# A nanobody against a plant ADP-ribosyl cyclase, one variant at a time

The surface this nanobody covered was a patch of hydrophobic side chains from helices and strands, bordered by lysines and loops. It belonged to an ADP-ribosyl cyclase/cyclic ADP-ribose hydrolase from fabid plants, possibly a single domain of that protein. Nothing was measured in a lab: every structure and outcome here was computed.

Target sequence: MAINEEATPSPSSSRPWKYHVFLSFRGEDTRNNFTGHLCRALRQKGINTFMDDELRRGEDISTALLQAIEESKISIIVFSEDYASSKWCLDELVKILDCKKSFEQMVWPVFYKVDPSDIRNYRASFGKALANHECKFKDNMEKVQIWKAALKEAANLSGWPLLDEYFSIHPL

Starting nanobody: QVQLVESGGGLVQAGGSLRLSCAASGFTDEILVMAWYRQAPGKEREWVAAILLFDVLIKYADSVKGRFTISRDNAKNTVYLQMNSLKPEDTAVYYCYVYDDGHYWGQGTQVTVSA

Backbone model:
Amino acid sequence: MAINEEATPSPSSSRPWKYHVFLSFRGEDTRNNFTGHLCRALRQKGINTFMDDELRRGEDISTALLQAIEESKISIIVFSEDYASSKWCLDELVKILDCKKSFEQMVWPVFYKVDPSDIRNYRASFGKALANHECKFKDNMEKVQIWKAALKEAANLSGWPLLDEYFSIHPL
Amino acid sequence: QVQLVESGGGLVQAGGSLRLSCAASGFTDEILVMAWYRQAPGKEREWVAAILLFDVLIKYADSVKGRFTISRDNAKNTVYLQMNSLKPEDTAVYYCYVYDDGHYWGQGTQVTVSA
């Protein structure tokens, strides 16, 4: 007769992966500061990290980029002032949240010099960016609504708001 | 088989200190995310502290900043929570959490802080 049962964690996912970390970020805002330093710190620890904002050329997100998101264990989203101004960042965000649901991928929002409440409530730079998208994509407002929902969902995740006084990267 | 074993809980007076430990075993890959959560009676489980990507990203809930310190020993796959200046409000069951291709929880260790 069983008298003690330890709660057993769920079995590990067996989906194929290629990267430990996928970094979603606005290159204009953070490539040469926070995200660049984060990527270097990760790689110095042997963490296989995808960081490539140069593949965001053309009208559609590349198949290679979508595949990199799917093949990552953790997606880190670096929200910054101009993140939502980029259609490509918003398309990445939607894909990352799909992978979270479909593959139990860990998603880790980082709020770099932005307030999560401004993302949730479409204020400040996020409000301006969404208003511009509403004007530009008036023939496809469903897509803009998907982007808005994704922003709100990501801002409500258990994440780590990073303010200047709380930011920490530990080099070797 | 994956196993998380917490230890270090107990009864302590307000202003005191405790050190929690969680030893992780049975993982085949590098453990990338380790954290502590807590659950007080009648409340939802809440995040306390996390250490990500070995020690590259460390973060605390506002309620514990300056009082609690998370750390890990990578060779032992063990995460620690040093809890200083404890308050009655810190009374809870503390849970170890690990992410590695899935979400894993320990059984919990009771921390009780008396006035």
């Amino acid at each position: 007769m069983a008298i003690n049962e330890e709660a057993t964690p769920s079995p590990s996912s067996s989906r194929p992966w290629k990267y430990h970390v996928f970094l979603s970020f606005r290159g204009e805002d953070t490539r040469n500061n926070f995200t660049g330093h984060l990527c270097r710190a990760l790689r110095q620890k042997g963490i296989n990290t995808f960081m490539d904002d140069e593949l965001r050329r053309g009208e559609d997100i590349s198949t290679a980029l979508l595949q990199a998101i799917e093949e990552s264990k953790i997606s880190i989203i670096v929200f910054s002032e101009d993140y939502a101004s980029s259609k490509w960042c918003l398309d990445e965000l939607v894909k990352i949240l799909d992978c979270k649901k479909s593959f139990e991928q860990m998603v880790w929002p980082v709020f770099y010099k932005v307030d999560p409440s401004d993302i949730r409530n479409y204020r400040a730079s996020f409000g301006k960016a969404l208003a511009n998208h509403e004007c530009k994509f008036k023939d496809n407002m469903e897509k803009v609504q998907i982007w808005k929902a994704a922003l709100k969902e990501a801002a409500n995740l258990s994440g780590w708001p990073l303010l200047d006084e709380y930011f920490s990267i530990h080099p070797l | 088989q994956v196993q998380l074993v917490e230890s270090g809980g107990g009864l302590v007076q307000a202003g005191g200190s405790l050190r929690l430990s969680c030893a992780a075993s049975g993982f085949t890959d590098e453990i990338l995310v380790m954290a502590w959560y807590r659950q007080a009676p009648g409340k939802e489980r809440e995040w306390v502290a996390a250490i990500l990507l070995f020690d590259v990203l460390i973060k605390y809930a506002d309620s514990v900043k300056g009082r609690f310190t998370i750390s890990r020993d990578n060779a032992k796959n063990t995460v620690y929570l040093q809890m200083n200046s404890l308050k009655p409000e810190d009374t809870a069951v503390y849970y170890c959490y690990v992410y590695d291709d899935g979400h894993y929880w320990g059984q919990g260790t009771q921390v009780t802080v008396s006035a």

Residues are numbered sequentially along each chain, not by an antibody scheme. At the start, the binder's CDR2 lay across target Leu38, Leu42, Ile47 and Trp108, while CDR3 rested on target Met106. Binder aspartates formed salt bridges with target Lys45 and Lys73. All mutations were made in the binder, and each variant was compared with its parent, the best design up to that point.

## CDR3 and the edge of the site

Tyr104Thr replaced a CDR3 ring that had no steady contact with the target. The modelled complex seemed just as tightly bound. The pose shifted, but threonine found no lasting partner either, which probably explained the indifference. The starting design remained the parent.

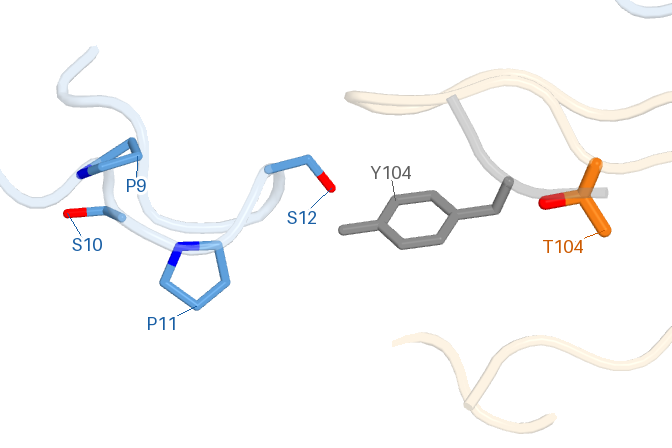
Tyr104Thr near target Pro9, Ser10, Pro11 and Ser12, with the old side chain gray, the new one orange and target residues blue. Each close-up shows one of several predicted models, with close polar atoms joined by dashes; the discussion ignores those that don't recur across predictions.

Next door, His103Arg changed a residue that only grazed target Glu104. This variant was predicted to bind better and became the parent. Arginine lay against Glu104 and hydrogen-bonded to its backbone, plausibly thanks to its longer reach. In the shifted pose, binder Leu32 also met target Lys73, and binder Leu57 met target Phe167.

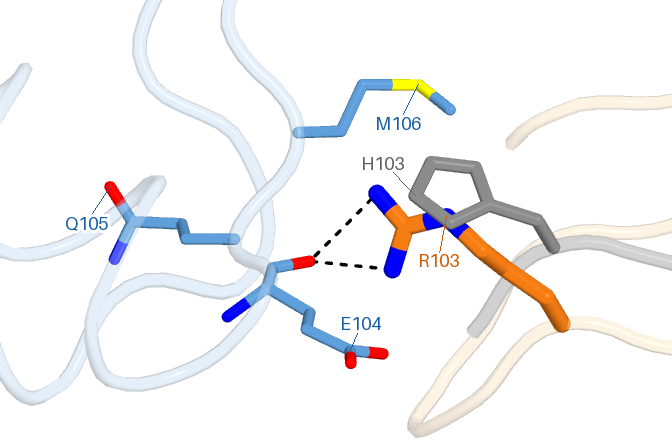
His103Arg with target Glu104, Gln105 and Met106.

Tyr99Gln removed a ring that rested on target Lys73, Ile74 and Met106, from a residue that hydrogen-bonded to the backbones of Lys73 and Met106. Predicted association was strongly disfavored relative to the parent. Glutamine merely brushed target Met106 and Trp108, and neighboring contacts rearranged as the binder moved. A flexible polar chain apparently could not replace the ring's broad packing surface.

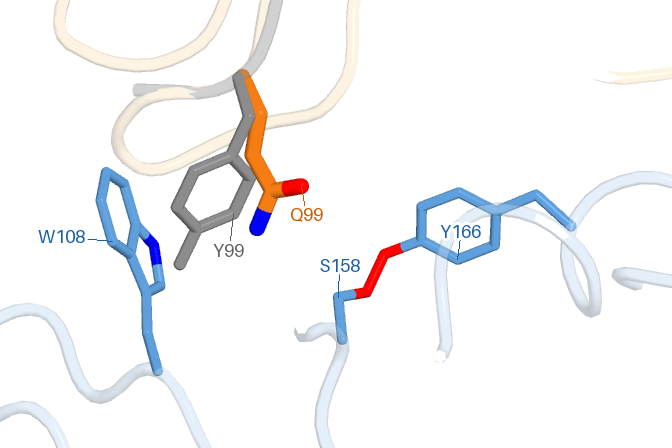
Tyr99Gln with target Trp108, Ser158 and Tyr166, the old binder laid onto the new pose.

## CDR2 and the hydrophobic patch

Leu53Gly deleted a side chain that touched target Val21, Leu42 and Ile47. The change boosted predicted binding and was carried forward. Glycine itself hardly reached target Lys45 and Ile47, but the binder resettled, bringing its Leu32, Val33 and Trp47 against target Ile47, Trp108 and Trp160, respectively. Less bulk or a freer backbone may have let the surrounding residues sit better.

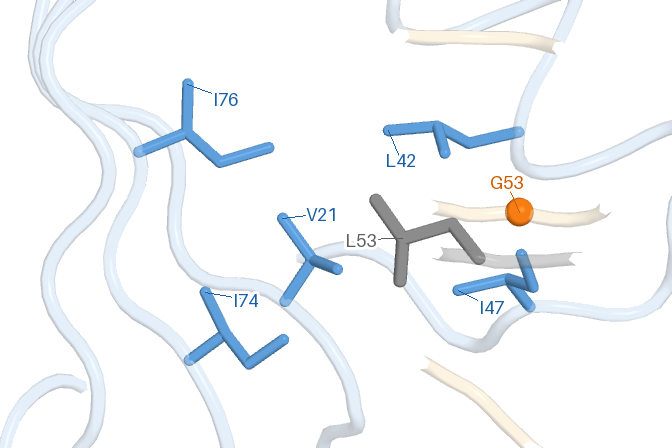
Leu53Gly with target Val21, Leu42, Ile47, Ile74 and Ile76.

Leu52Phe enlarged a residue that lay against target Trp108. The modelled complex seemed more loosely bound. Phenylalanine kept Trp108 and added target Val21, Leu42, Ile74 and Ile76, so a shortage of contacts was not the explanation. The pose shifted, and accommodating the ring may have compromised the overall fit.

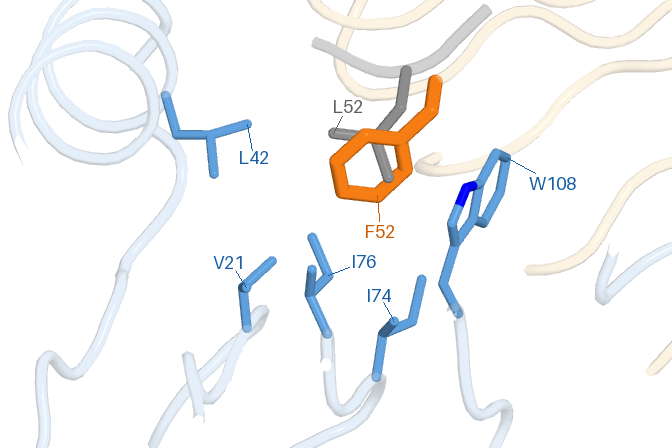
Leu52Phe with target Val21, Leu42, Ile74, Ile76 and Trp108.

Leu52Lys gave that same partner of target Trp108 a positive charge. This variant was predicted to bind far worse. No reliable pose emerged, so its contacts could not be read, but burying a charge among hydrophobic side chains would likely have been costly.

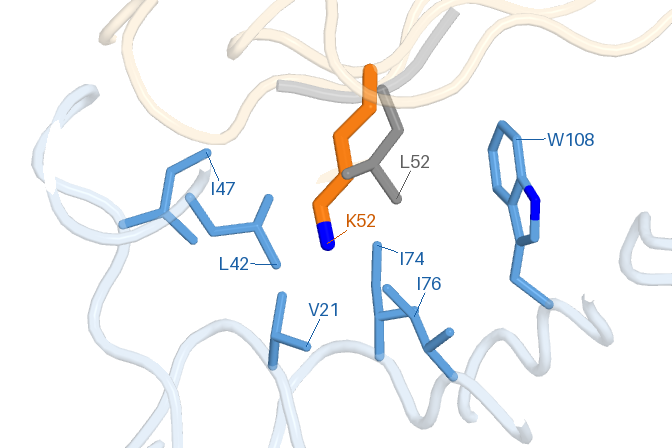
Leu52Lys laid onto the earlier design's pose, with target Val21, Leu42, Ile47, Ile74, Ile76 and Trp108.

Leu57Phe altered a leucine that spanned target Leu38 and Trp108. Computed association was disfavored relative to the parent. In a shifted pose, the ring kept Leu38 and reached target Phe34 but lost Trp108. Leucine's shape seemed better suited to bridging the helix and the strand.

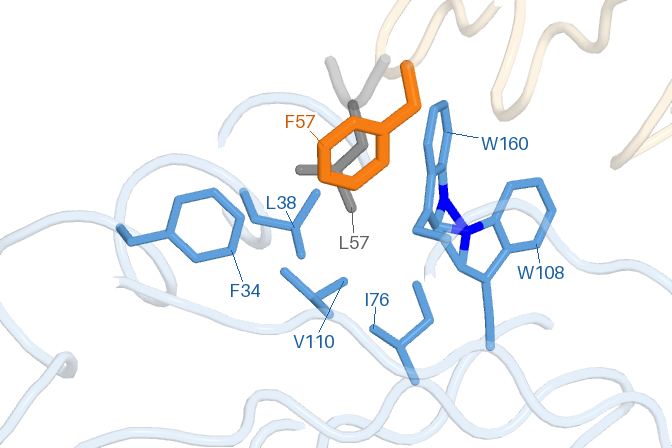
Leu57Phe with target Phe34, Leu38, Ile76, Trp108, Val110 and Trp160.

## CDR1 and the surroundings of target Trp108

Val33Ala trimmed a CDR1 residue that contacted target Met106 and Trp108. The change severely impaired predicted binding. Alanine reached only Met106, and binder Trp47 lost its hold on target Trp160. Valine's two methyl groups probably filled space that alanine left empty.

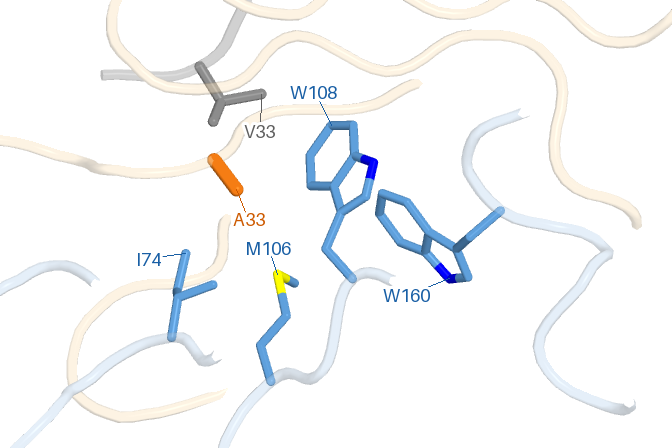
Val33Ala with target Ile74, Met106, Trp108 and Trp160.

Ala35Pro changed a position with no lasting target contact. The modelled complex seemed much more loosely bound. Proline made no steady contact either, yet the binder moved: its Tyr99 lost the hydrogen bond to target Met106, and other residues met the target's N-terminus. Proline lacks a backbone NH and may have distorted the strand supporting the binding loops.

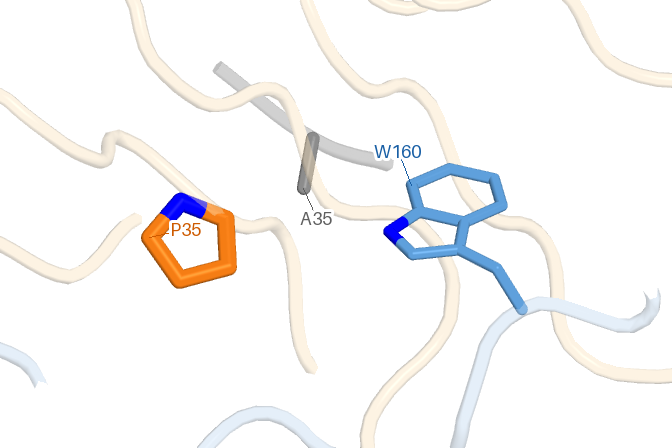
Ala35Pro with target Trp160.

Val33Pro+Phe54Tyr+Ile58Leu came as one variant. In the parent, Val33 touched target Met106 and Trp108, Phe54 lay on target Lys45, and Ile58 had no steady partner. Predicted binding was far worse, and the model settled on no trustworthy pose. Disturbing Val33 again was a plausible cause, but the three effects could not be separated.

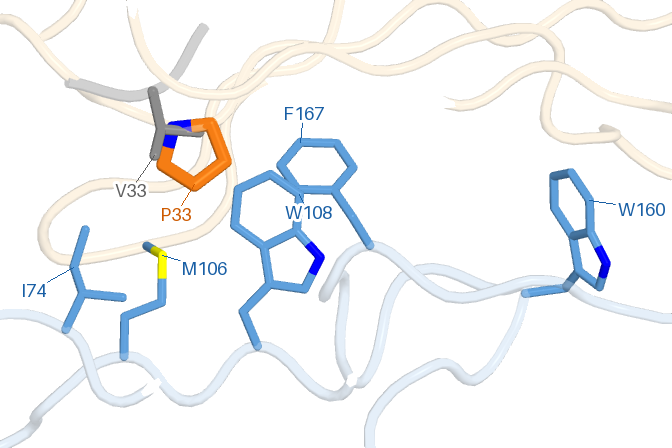
Val33Pro with target Ile74, Met106, Trp108, Trp160 and Phe167.

Leu57Val+Tyr97Lys+Arg103Leu replaced three contacting residues: Leu57 on target Leu38 and Trp108, Tyr97 on target Met106, and Arg103 on target Glu104. Computed association was heavily disfavored. In the shifted pose, valine traded Leu38 for target Phe167, lysine only skimmed target Trp160, and leucine had no steady contact. Any of these losses might have outweighed the new contacts from binder Trp47 and Asp101.

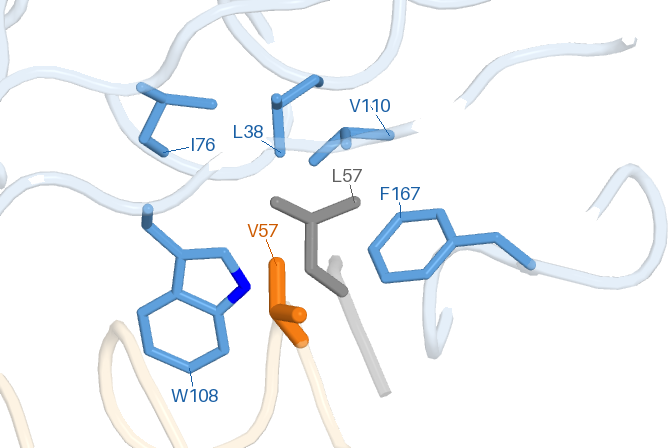
Leu57Val with target Leu38, Ile76, Trp108, Val110 and Phe167.

Leu52Thr put a smaller, polar residue in place of the leucine on target Trp108. It sharply impaired predicted binding. Threonine still touched Trp108, so the contacts alone did not explain the drop. Together with the phenylalanine and lysine variants, it suggested that this position needed both leucine's size and its nonpolar character.

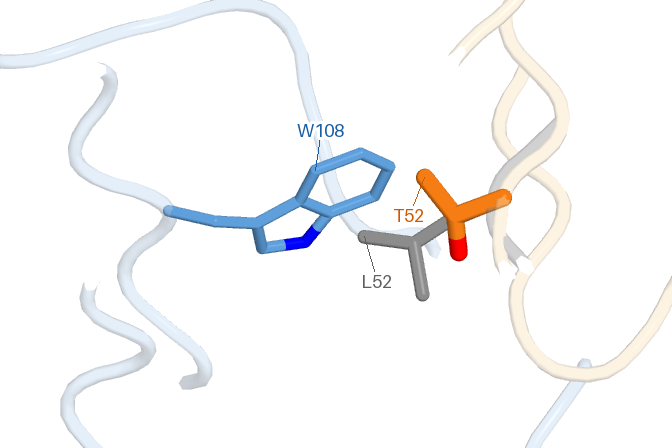
Leu52Thr with target Trp108, the old binder laid onto the new pose.

## Between the rim and the core

Glu30Ile changed a CDR1 glutamate that had no steady target contact. The modelled complex seemed more tightly bound, and this variant became the parent. Isoleucine settled against target Gly46 and Ile47, probably extending the hydrophobic interface where a charged side chain had offered little.

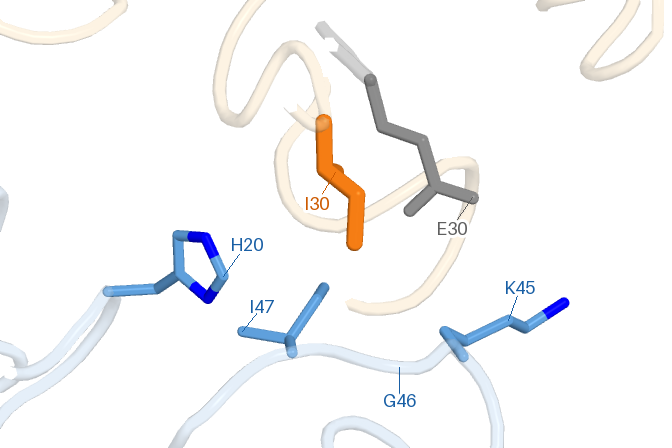
Glu30Ile with target His20, Lys45, Gly46 and Ile47.

Ile30Leu+Ile51Leu+Tyr99Leu introduced three leucines. Ile30 had touched target Gly46 and Ile47, Ile51 had grazed target Trp108, and Tyr99 had packed against and hydrogen-bonded to target Lys73 and Met106. The variant was predicted to bind far worse. Leu30 kept only Ile47, Leu51 had no steady contact, and Leu99 touched target Ile74 and Met106 without hydrogen bonds. As the pose moved, binder Asp29 also lost its bond to target His20. Losing the ring at 99 was a likely contributor, though it was not isolated here.

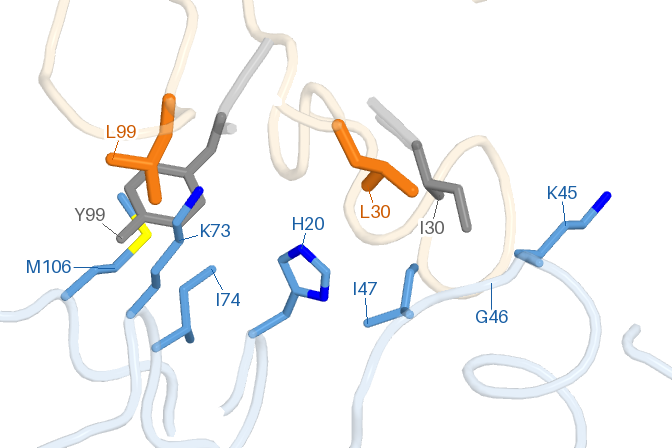
Tyr99Leu and Ile30Leu with target His20, Lys45, Gly46, Ile47, Lys73, Ile74 and Met106.

Asp101Ser removed a CDR3 charge that formed a salt bridge with target Arg15 and lay against target Lys73. Predicted association was on par with the parent, which was retained. Serine only brushed Lys73. The salt bridge was apparently worth little, as is common where water competes for charges at an interface rim.

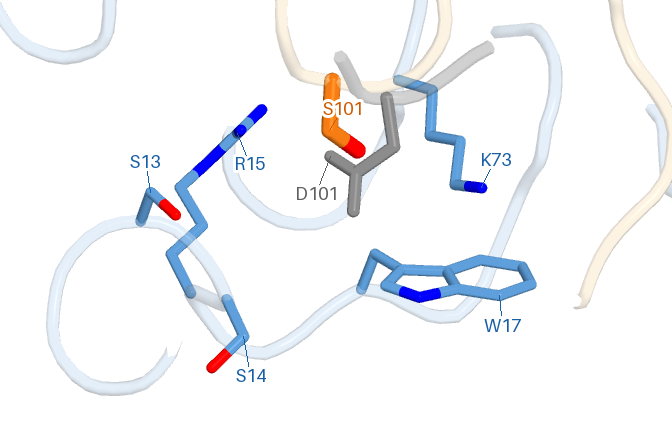
Asp101Ser with target Arg15, Trp17 and Lys73.

Asp29Asn+Tyr97Phe+Asp101Gly removed two charges and a hydroxyl. Asp29 had touched target Trp17, hydrogen-bonded to His20 and formed a salt bridge with Lys73. Tyr97 had rested on target Met106, and Asp101 had engaged target Arg15 and Lys73. The combination boosted predicted binding and became the parent. Phe97 kept Met106, while Asn29 and Gly101 hardly touched Lys73. In the shifted pose, binder Asp100 exchanged its salt bridge with Lys73 for a backbone hydrogen bond, and binder Ile30 lost its contacts. The rim may have reseated more comfortably, but the contacts did not clearly explain the gain, and no single mutation could be credited.

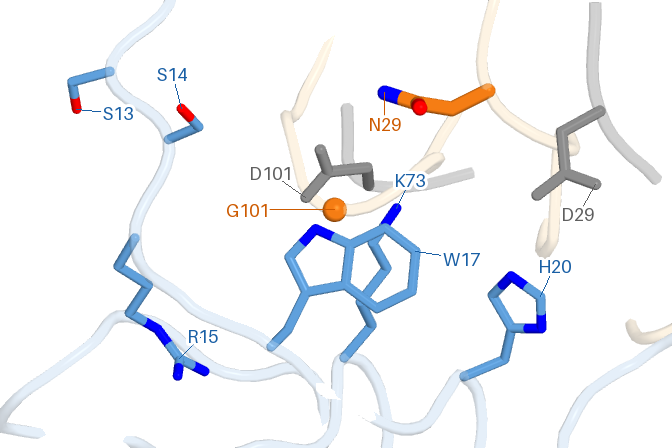
Asp101Gly and Asp29Asn with target Arg15, Trp17, His20 and Lys73.

Tyr99Phe took the hydroxyl off a residue that contacted target Lys73, Ile74 and Met106 and hydrogen-bonded to the backbones of Lys73 and Met106. The modelled complex seemed just as tightly bound, so the parent kept its tyrosine. Despite a shift in pose, phenylalanine preserved all three packing contacts without the hydrogen bonds. Set beside the glutamine variant, this suggested that the ring mattered more than the hydroxyl.

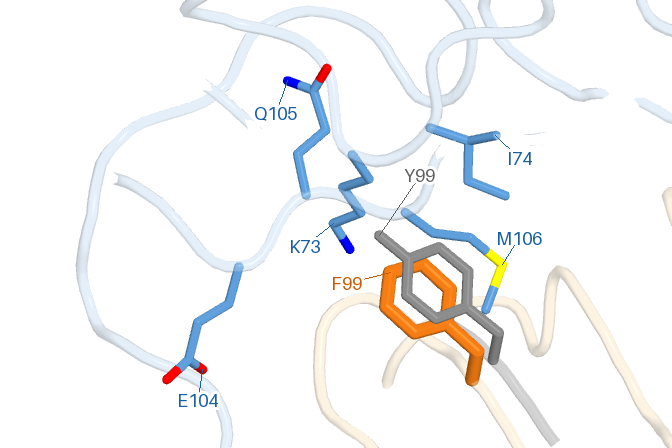
Tyr99Phe with target Lys73, Ile74, Glu104, Gln105 and Met106.

Leu57Thr shortened the CDR2 leucine between target Leu38 and Trp108 and made it polar. This variant was predicted to bind far worse. The binder adopted a different pose, with threonine against target Leu162 instead. Every replacement tried here had lost at least one of leucine's two partners, suggesting that spanning both helped hold the binder in place.

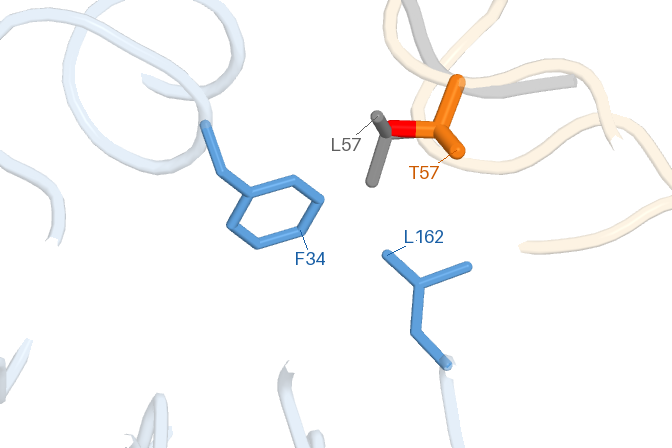
Leu57Thr with target Phe34 and Leu162, the old binder laid onto the new pose.

## What the target favored

The best design carried Asp29Asn+Glu30Ile+Leu53Gly+Tyr97Phe+Asp101Gly+His103Arg. It was predicted to bind far better than the starting nanobody, and its interface was modelled with confidence.

Best design: QVQLVESGGGLVQAGGSLRLSCAASGFTNIILVMAWYRQAPGKEREWVAAILGFDVLIKYADSVKGRFTISRDNAKNTVYLQMNSLKPEDTAVYYCFVYDGGRYWGQGTQVTVSA

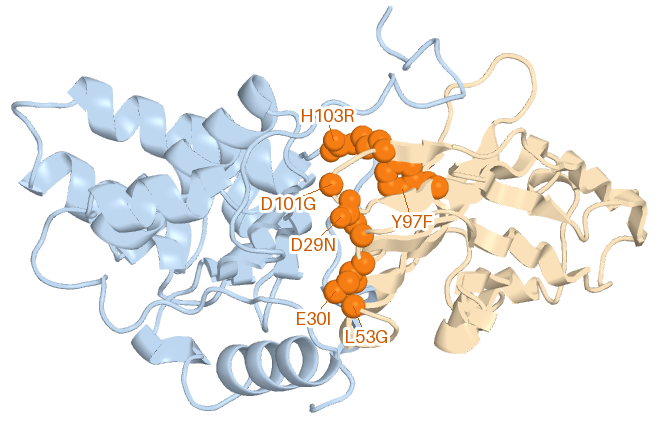
The whole final complex, with the target pale blue, the binder pale orange and side chains that differ from the start as orange spheres.

The predictions favored a closely fitted hydrophobic core around target Trp108 and Met106: valine at binder position 33, leucines at 52 and 57, and an aromatic ring at 99, with or without a hydroxyl. Glycine beat leucine at 53, and arginine at 103 reached the backbone of target Glu104. Isoleucine beat glutamate at 30, although its contacts did not persist. Binder Leu32, Phe54, Val56, Lys59 and Phe97 added packing, and Asp55 paired with target Lys45, but none was tested alone.

The predictions argued against larger rings or polar residues at 52 and 57, a smaller side chain at 33, loss of the ring at 99, and proline at 35. Salt bridges to target Arg15 and Lys73 appeared dispensable, and the modelled interface favored a good fit in the core over simply adding contacts.